# Side-chain swaps in a minibinder for rubrerythrin

The target is rubrerythrin from Peptococcus: MLQDFEQVLCRGLVDELKSAEAFIAMAQEISAFDIKIRFISYAQEELSHANFLAGMLGRQVPDFNCRAIHRPPDFSEGIMAFMVTYLAEEEAAVFYYETLLHMVDSEAEKLILKRIRDEEAAHYEDILEIVQSHADELMEADHA

The starting binder is: MDYKEFILLLAKRQKKALVKIKKKILKVMVKNADSDDKKKKKKKKMKKLLKKVKKRLKKDWKEQ

The two are predicted to dock like this:
Amino acid sequence: MLQDFEQVLCRGLVDELKSAEAFIAMAQEISAFDIKIRFISYAQEELSHANFLAGMLGRQVPDFNCRAIHRPPDFSEGIMAFMVTYLAEEEAAVFYYETLLHMVDSEAEKLILKRIRDEEAAHYEDILEIVQSHADELMEADHA
Amino acid sequence: MDYKEFILLLAKRQKKALVKIKKKILKVMVKNADSDDKKKKKKKKMKKLLKKVKKRLKKDWKEQ
């Protein structure tokens, strides 16, 4: 049985891997090349976040196994609904890292977690701008 | 921090985020509307979209 701190790390790791998968899927759905490149770059950042959390978790529990039900990205309700769902998750990720950085004692780890928090905030703002700029177009596609 | 407490705070933050996201998206969509009928249609579409998003988030919470 994992302790509370280890469960927090596992939740973050699972969420980061899910986020990387989401960015890859959105990149495949979007035809605009400049947006596609941005999503690919964000997927790389999410994987880097996952790697850092896995490192932290591995130092706590060397043979850790984070339980998660894998669900692939699902665009059946529309791309805009998916992107708005993900925006809510990105805002929660900012809160997650803000909380996590106060749970660790290492100054080196705190600095990295602050950087990750800021990267999550940047992802939120970029996706929101994309959704706002294309809101009517995306809404028509979801309700067509 | 207790993991159960942390998860509840995360869920609360997601719900608050949806309220903010709705306002920001509608502000742009309504600003581009050139009639009250178009504004009403956009608000109705956004309401339907948020129902889908809330359903998806609730499903994700059940699996944790």

All structures and outcomes described here are computed predictions for the interface, not measurements.

1. The starting binder serves as the template for Q14W, V53H and D60Y. Q14 rests against target A92, V53 sits among target A81, V84 and T85, and D60 forms a salt bridge with target K18. The variant ranks far worse, and the model cannot place it reliably on the target. Bulky rings may not fit where smaller side chains lay, but the swaps cannot be judged separately.

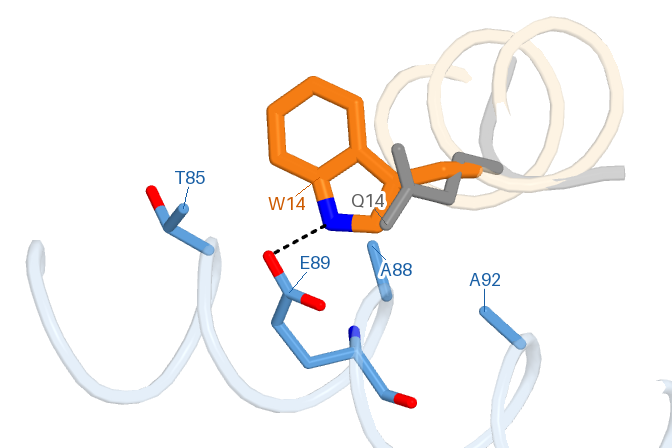
Q14W beside target T85, A88, E89 and A92, with the old side chain gray, the new one orange and target residues blue. Here and below, any dashes link polar atoms that lie close in one sampled model; the description keeps to bonds found in a majority of the models.

2. V53D, R56Y and K59P all alter the second helix. V53 lies against target A81, V84 and T85, R56 touches T85 and hydrogen-bonds to the backbone of target D74, and K59 is near target R71. Predicted binding is greatly reduced. D53 only grazes T85, while Y56 and P59 find no lasting partner. A carboxylate is costly to bury against a largely nonpolar patch, and proline disrupts helices, so either could contribute.

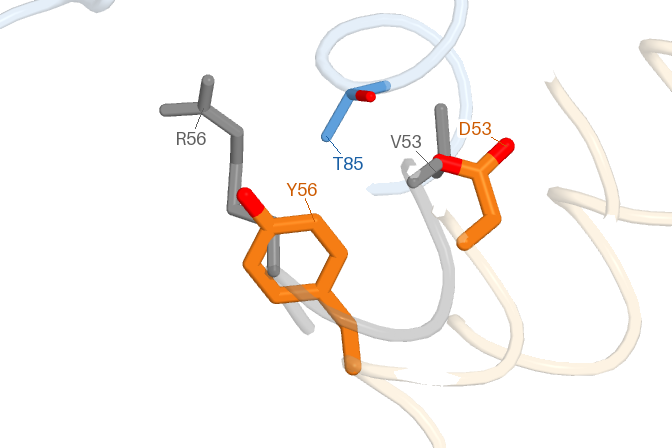
R56Y and V53D near target T85, with the old binder laid onto the new pose.

3. M29L changes a first-helix residue that contacts target A135 and M139. This variant comes out ahead in the prediction and becomes the template. L29 keeps A135 and meets target D136 instead of M139, while binder N32 gains a hydrogen bond to D136. The shorter leucine plausibly lets this end of the helix settle where that bond can form.

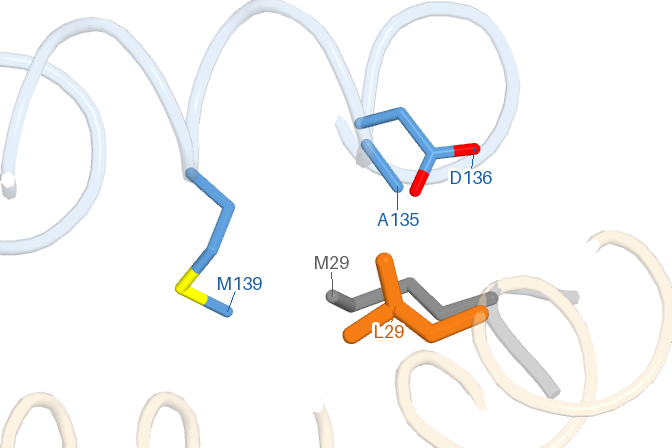
M29L with target A135, D136 and M139.

4. L29F puts an aromatic ring in place of the leucine lying against target A135 and D136. The variant falls far behind in the prediction, and leucine stays. F29 touches both residues and reaches target M139 too, but its neighbors lose out: N32 gives up its bond to D136, M46 leaves M139, and I25 leaves target M80. The ring seems too large for the space, gaining a contact at the expense of the surrounding fit.

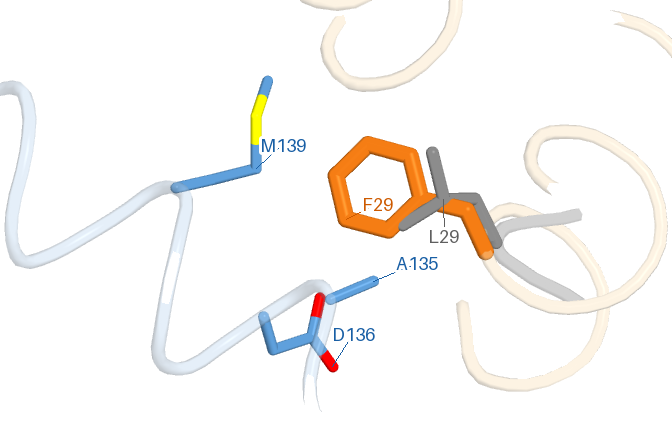
L29F with target A135, D136 and M139.

5. The next variant combines I21F, K24E, L29H and D60P. In the template, I21 meets target L87 and Y124, K24 meets target L128 and Q132, L29 meets target A135 and D136, and D60 is close to target E89. It ranks far lower, with no trustworthy binding arrangement. Added bulk, a reversed charge and a proline within a helix are all possible causes.

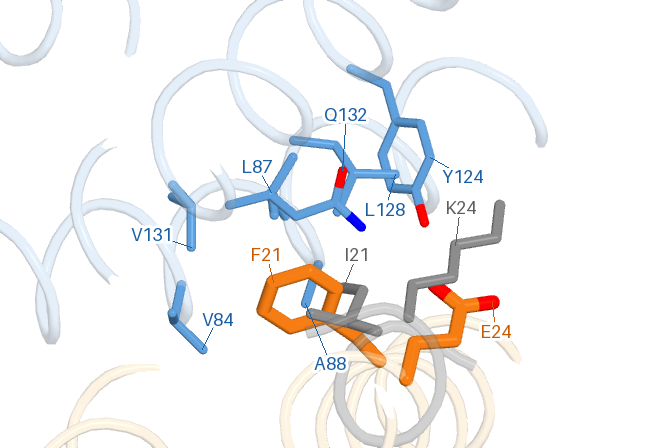
I21F and K24E among target V84, L87, A88, Y124, L128, V131 and Q132.

6. V28F, K52S, R56A and Q64K replace residues that touch target Q132, E77, T85 and R11, respectively; R56 also bonds to the backbone of target D74. Predicted binding is much reduced. F28 still meets Q132 and S52 hydrogen-bonds to E77, but A56 cannot make the D74 bond and K64 drifts off the target. The bond from N32 to target D136 disappears as well. These scattered losses may together outweigh the new serine bond.

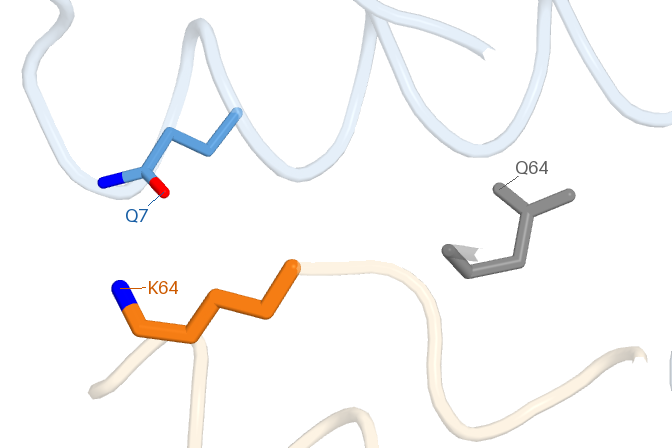
Q64K near target Q7, with the old binder laid onto the new pose.

7. Q14L, M46E and L50V are made together. Q14 contacts target A92, M46 leans on target M139, and L50 just brushes target V84. The variant ranks far worse, and its position on the target is uncertain. One suspect is M46E, which puts a charge where methionines met, near the acidic target residues D136 and E140, though it is not tested alone.

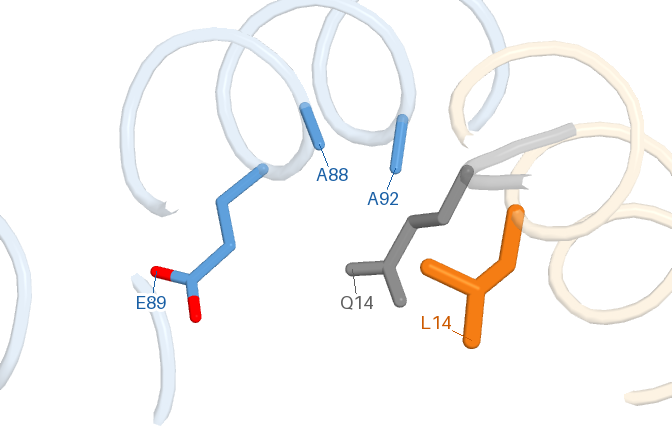
Q14L near target A88, E89 and A92, with the variant laid onto the earlier design's pose.

8. K45R exchanges one basic side chain for another at a position that lies along target M139 and H143 and forms a salt bridge with target E140. Predicted binding is essentially unchanged, and the template keeps lysine. Arginine reproduces the same contacts, presumably because both residues offer a long aliphatic stem with a positive tip.

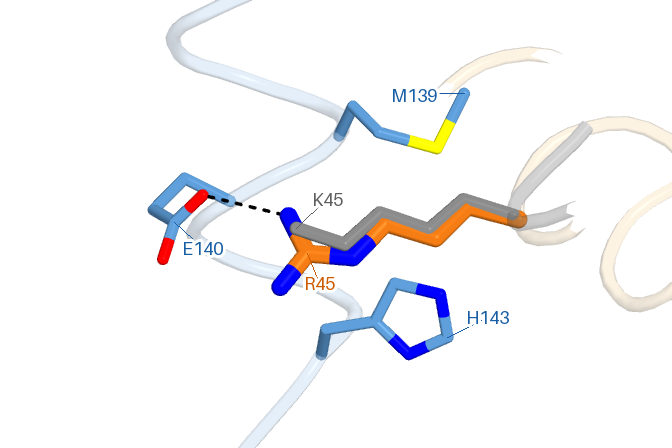
K45R with target M139, E140 and H143.

9. L9M alters a first-helix residue resting on target F95. The variant ranks about level with the template and is not adopted. M9 rests on the same ring, and a new salt bridge between binder K20 and target E91 brings no clear gain. F95 appears to accept either nonpolar side chain.

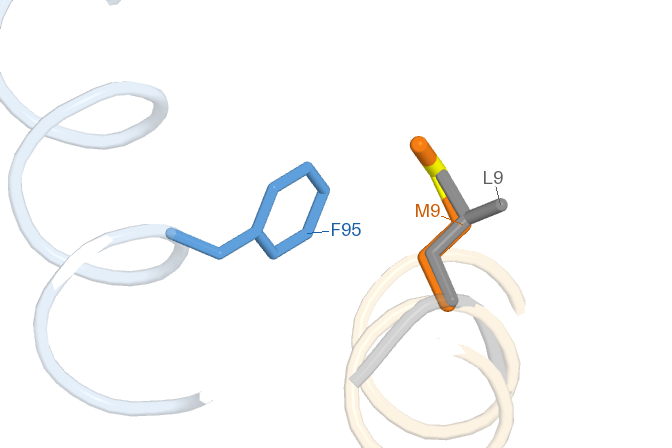
L9M against target F95.

10. L9V, K24S, L29I and L50Y come as a set. L9 contacts target F95, K24 contacts target L128 and Q132, L29 contacts target A135 and D136, and L50 skims target V84. The set comes out far behind in the prediction. V9 and S24 keep their partners, but Y50 has none, I29 retains only A135, and the bond from N32 to D136 is lost. Isoleucine branches closer to the backbone than leucine and may fit poorly here, although the other swaps could share the cost.

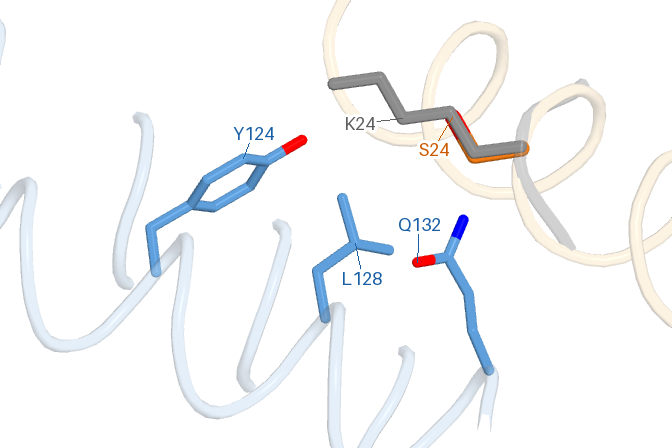
K24S with target Y124, L128 and Q132.

11. Y3E, I25L and W61F touch both helices. Y3 spreads across target D4, Q7, V8 and R11, with a backbone hydrogen bond to D4; I25 meets target M80 and V131; and W61 lies against R11. The variant ranks lower. E3 holds only Q7 and F61 loses its contact, whereas L25 keeps its partners and adds target Q132. The loss of broad aromatic surfaces around R11 is a likely contributor.

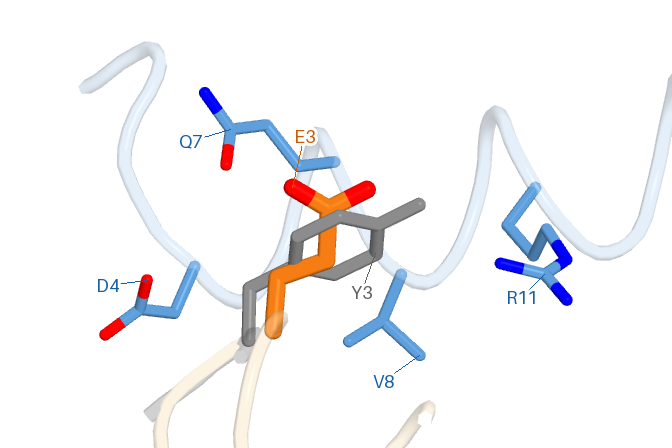
Y3E with target D4, Q7, V8 and R11.

12. D2T, I7R and K42N are applied next. D2 lightly touches target D4, I7 rests on target R11, and K42 forms a salt bridge with target D136. Predicted binding is improved, and all three swaps enter the template. The contacts do not readily explain this: R7 sits near the like-charged R11, and N42 gives up the salt bridge. Removing a negative charge beside D4 may help, as may a new contact between binder L10 and R11, but no swap can take sole credit.

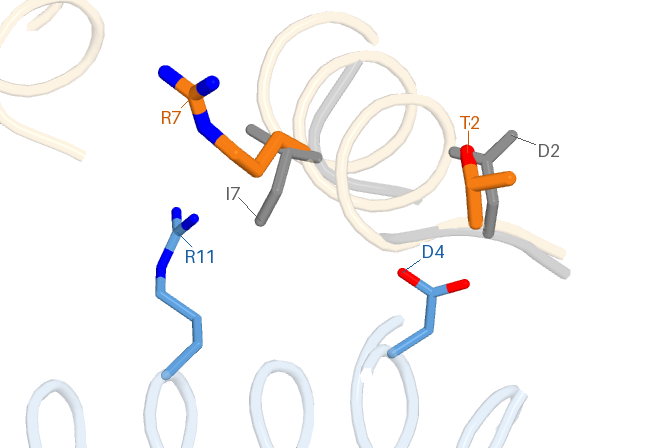
I7R and D2T near target D4 and R11.

13. T2R, R7Q and L57H are tried on this new template, in which T2 grazes target D4, R7 is close to target R11, and L57 lies on target T85. The variant ranks far worse. Yet R2 gains a salt bridge with D4, position 7 sheds its like-charge pairing, and H57 still touches T85. A polar ring may suit position 57 less well than leucine, but the contacts offer no clear account of so large a drop.

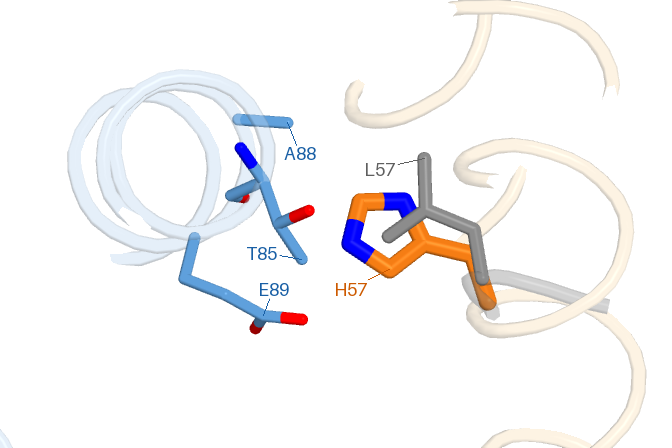
L57H with target T85, A88 and E89.

14. F6L and K58I are joined by the previously tested L9M and K45R. F6 sits among target V8, Y96 and T99, L9 meets target F95, K45 meets target M139 and H143, and K58 has no regular target partner. The combination ranks higher and becomes the template. L6 and M9 keep the same partners, R45 forms a salt bridge with target E140, and I58 stays clear of the target. Nearby, R13 gains target A92, and Q14 and L18 gain target A88, though some other contacts lapse. Since L9M and K45R each made little difference alone, the gain may come from F6L, K58I or the combination, perhaps through a reseating of the first helix.

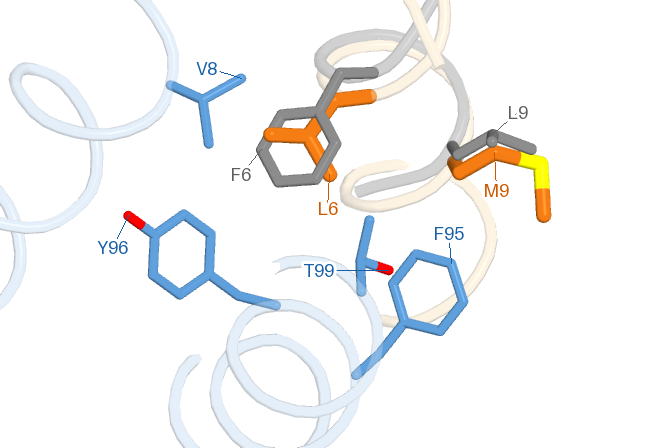
F6L and L9M with target V8, F95, Y96 and T99.

15. K20L, I25V, N32Y and M46F make up another variant. K20 forms a salt bridge with target E91, I25 contacts target M80 and V131, N32 hydrogen-bonds to target D136, and M46 contacts target M139. It comes out behind in the prediction. L20 and Y32 forfeit the polar bonds, and the shorter V25 scarcely reaches its partners. F46 adds M80 and N42 picks up a bond to D136, but these gains apparently do not make up the difference.

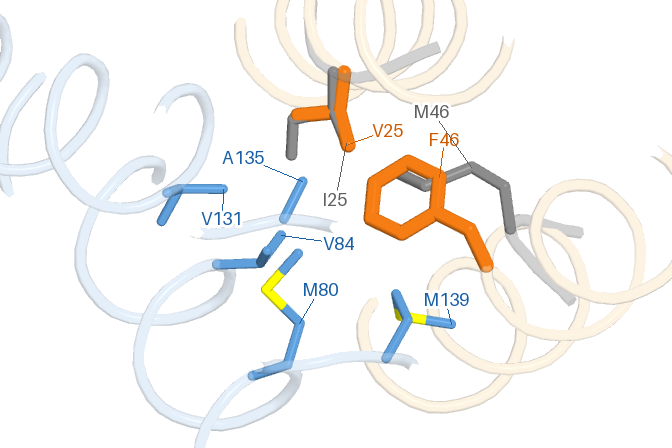
I25V and M46F among target M80, V84, V131, A135 and M139.

16. K24R, L49K and L50D each install a charged side chain. K24 contacts target L128 and Q132, L49 nestles among target M80, A81, V84 and M139, and L50 lies at the edge of V84. Predicted binding is sharply reduced. The binder shifts on the target, K49 loses the whole patch, R24 keeps only L128, and D50 just reaches target H143. The likeliest explanation is that this hydrophobic patch cannot accommodate charges in place of the leucines.

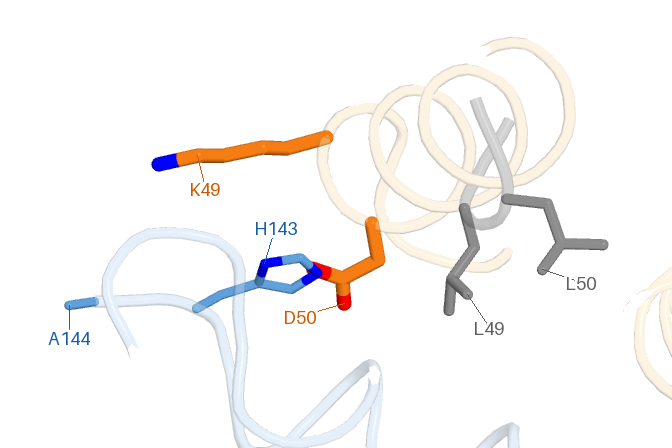
L49K and L50D with target H143 and A144, the old binder being laid onto the new pose.

17. R13K shortens a side chain that lies across target A92 and F95 and forms a salt bridge with target E91. The variant ranks about the same, so R13 remains. K13 keeps the nonpolar contacts but not the salt bridge. This suggests that the aliphatic stem matters more here than the ion pair, perhaps because binder K20 also pairs with E91.

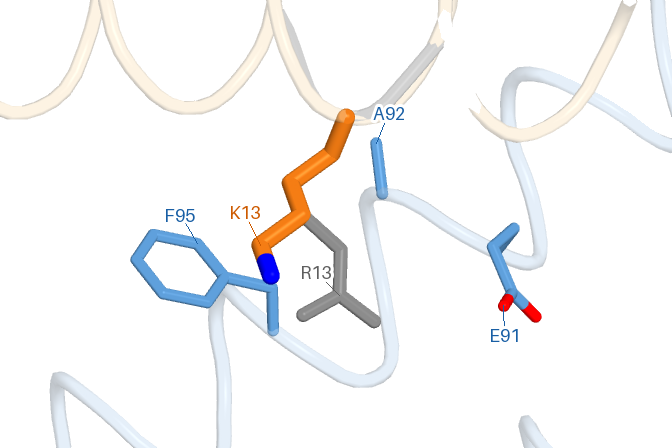
R13K with target E91, A92 and F95.

18. R7K, R45M and K52Q are combined. R7 is near target R11, R45 lies along target M139 and H143 while pairing with target E140, and K52 pairs with target E77. The variant ranks worse. M45 and Q52 still touch the target but cannot form salt bridges, K7 makes only slight contact with R11, and L57 loses target T85 and E89. Removing positive charges that face glutamates is a plausible cause.

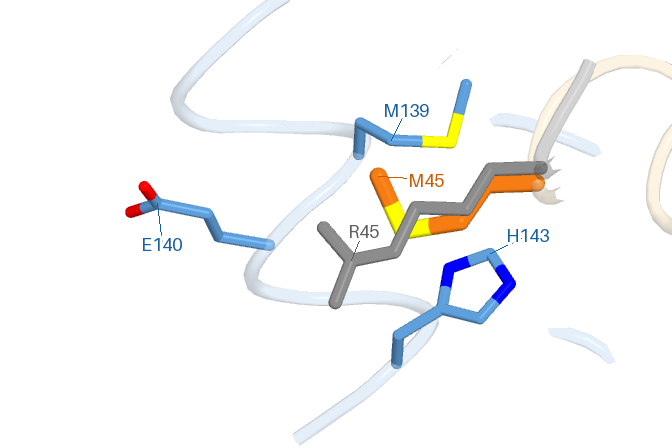
R45M with target M139, E140 and H143.

19. R45K restores the original lysine beside target M139, E140 and H143. Predicted binding is practically unchanged, and the template keeps arginine. K45 preserves the contacts, including the salt bridge with E140. As in variant 8, the two basic residues appear interchangeable.

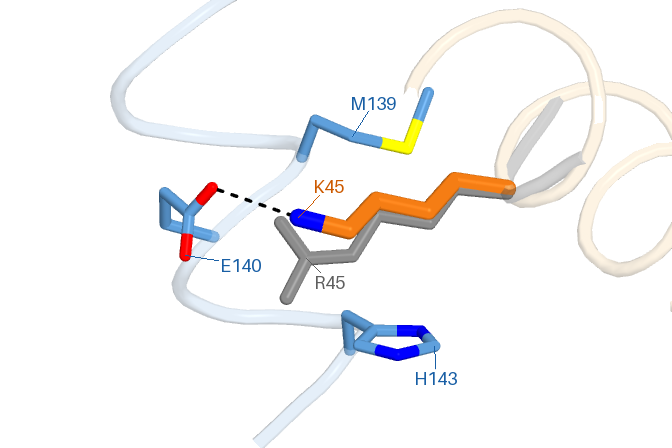
R45K with target M139, E140 and H143.

The best design overall is variant 14, which carries D2T, F6L, I7R, L9M, M29L, K42N, K45R and K58I. It ranks far above the starting binder, and its interface is predicted with confidence.

Its sequence is: MTYKELRLMLAKRQKKALVKIKKKILKVLVKNADSDDKKKKNKKRMKKLLKKVKKRLIKDWKEQ

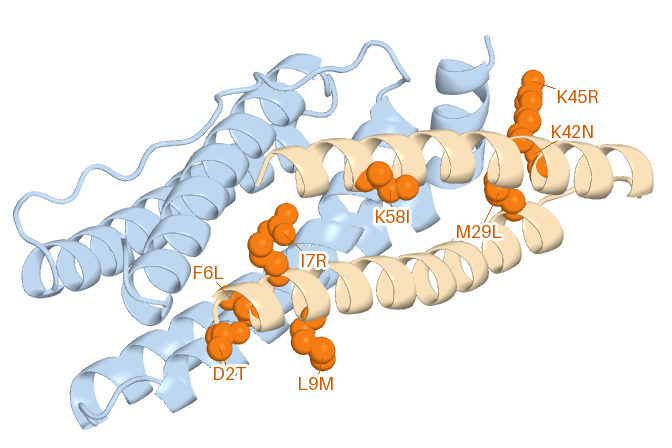
The whole final complex, with the target pale blue, the binder pale orange and side chains that differ from the start as orange spheres.

For this target, the predictions favor two helices presenting mostly medium-sized nonpolar side chains. On the first, L6, M9 and L10 cover target V8, A92, F95, Y96 and T99, while I21 and I25 meet target L87, Y124, M80 and V131. On the second, M46, L49 and V53 cover target M80, A81, V84, T85 and M139. The aromatic Y3 spans the surface around target V8 and R11. The clearest single preference is for leucine at position 29, over methionine and especially phenylalanine, with N32 bonding to target D136 close by.

Around these contacts, the predictions favor long basic side chains facing target glutamates: lysine or arginine at 45 for E140, and lysine at 52 for E77 and at 20 for E91. Position 13 takes either basic residue, and position 9 takes leucine or methionine. The changes to avoid, judged mostly from combined swaps, are charges at 46, 49 or 53, prolines within the helices, and bulky rings at close-fitting positions such as 14, 21, 29 and 53. An added contact or salt bridge does not by itself improve predicted binding, particularly when neighboring residues lose their fit.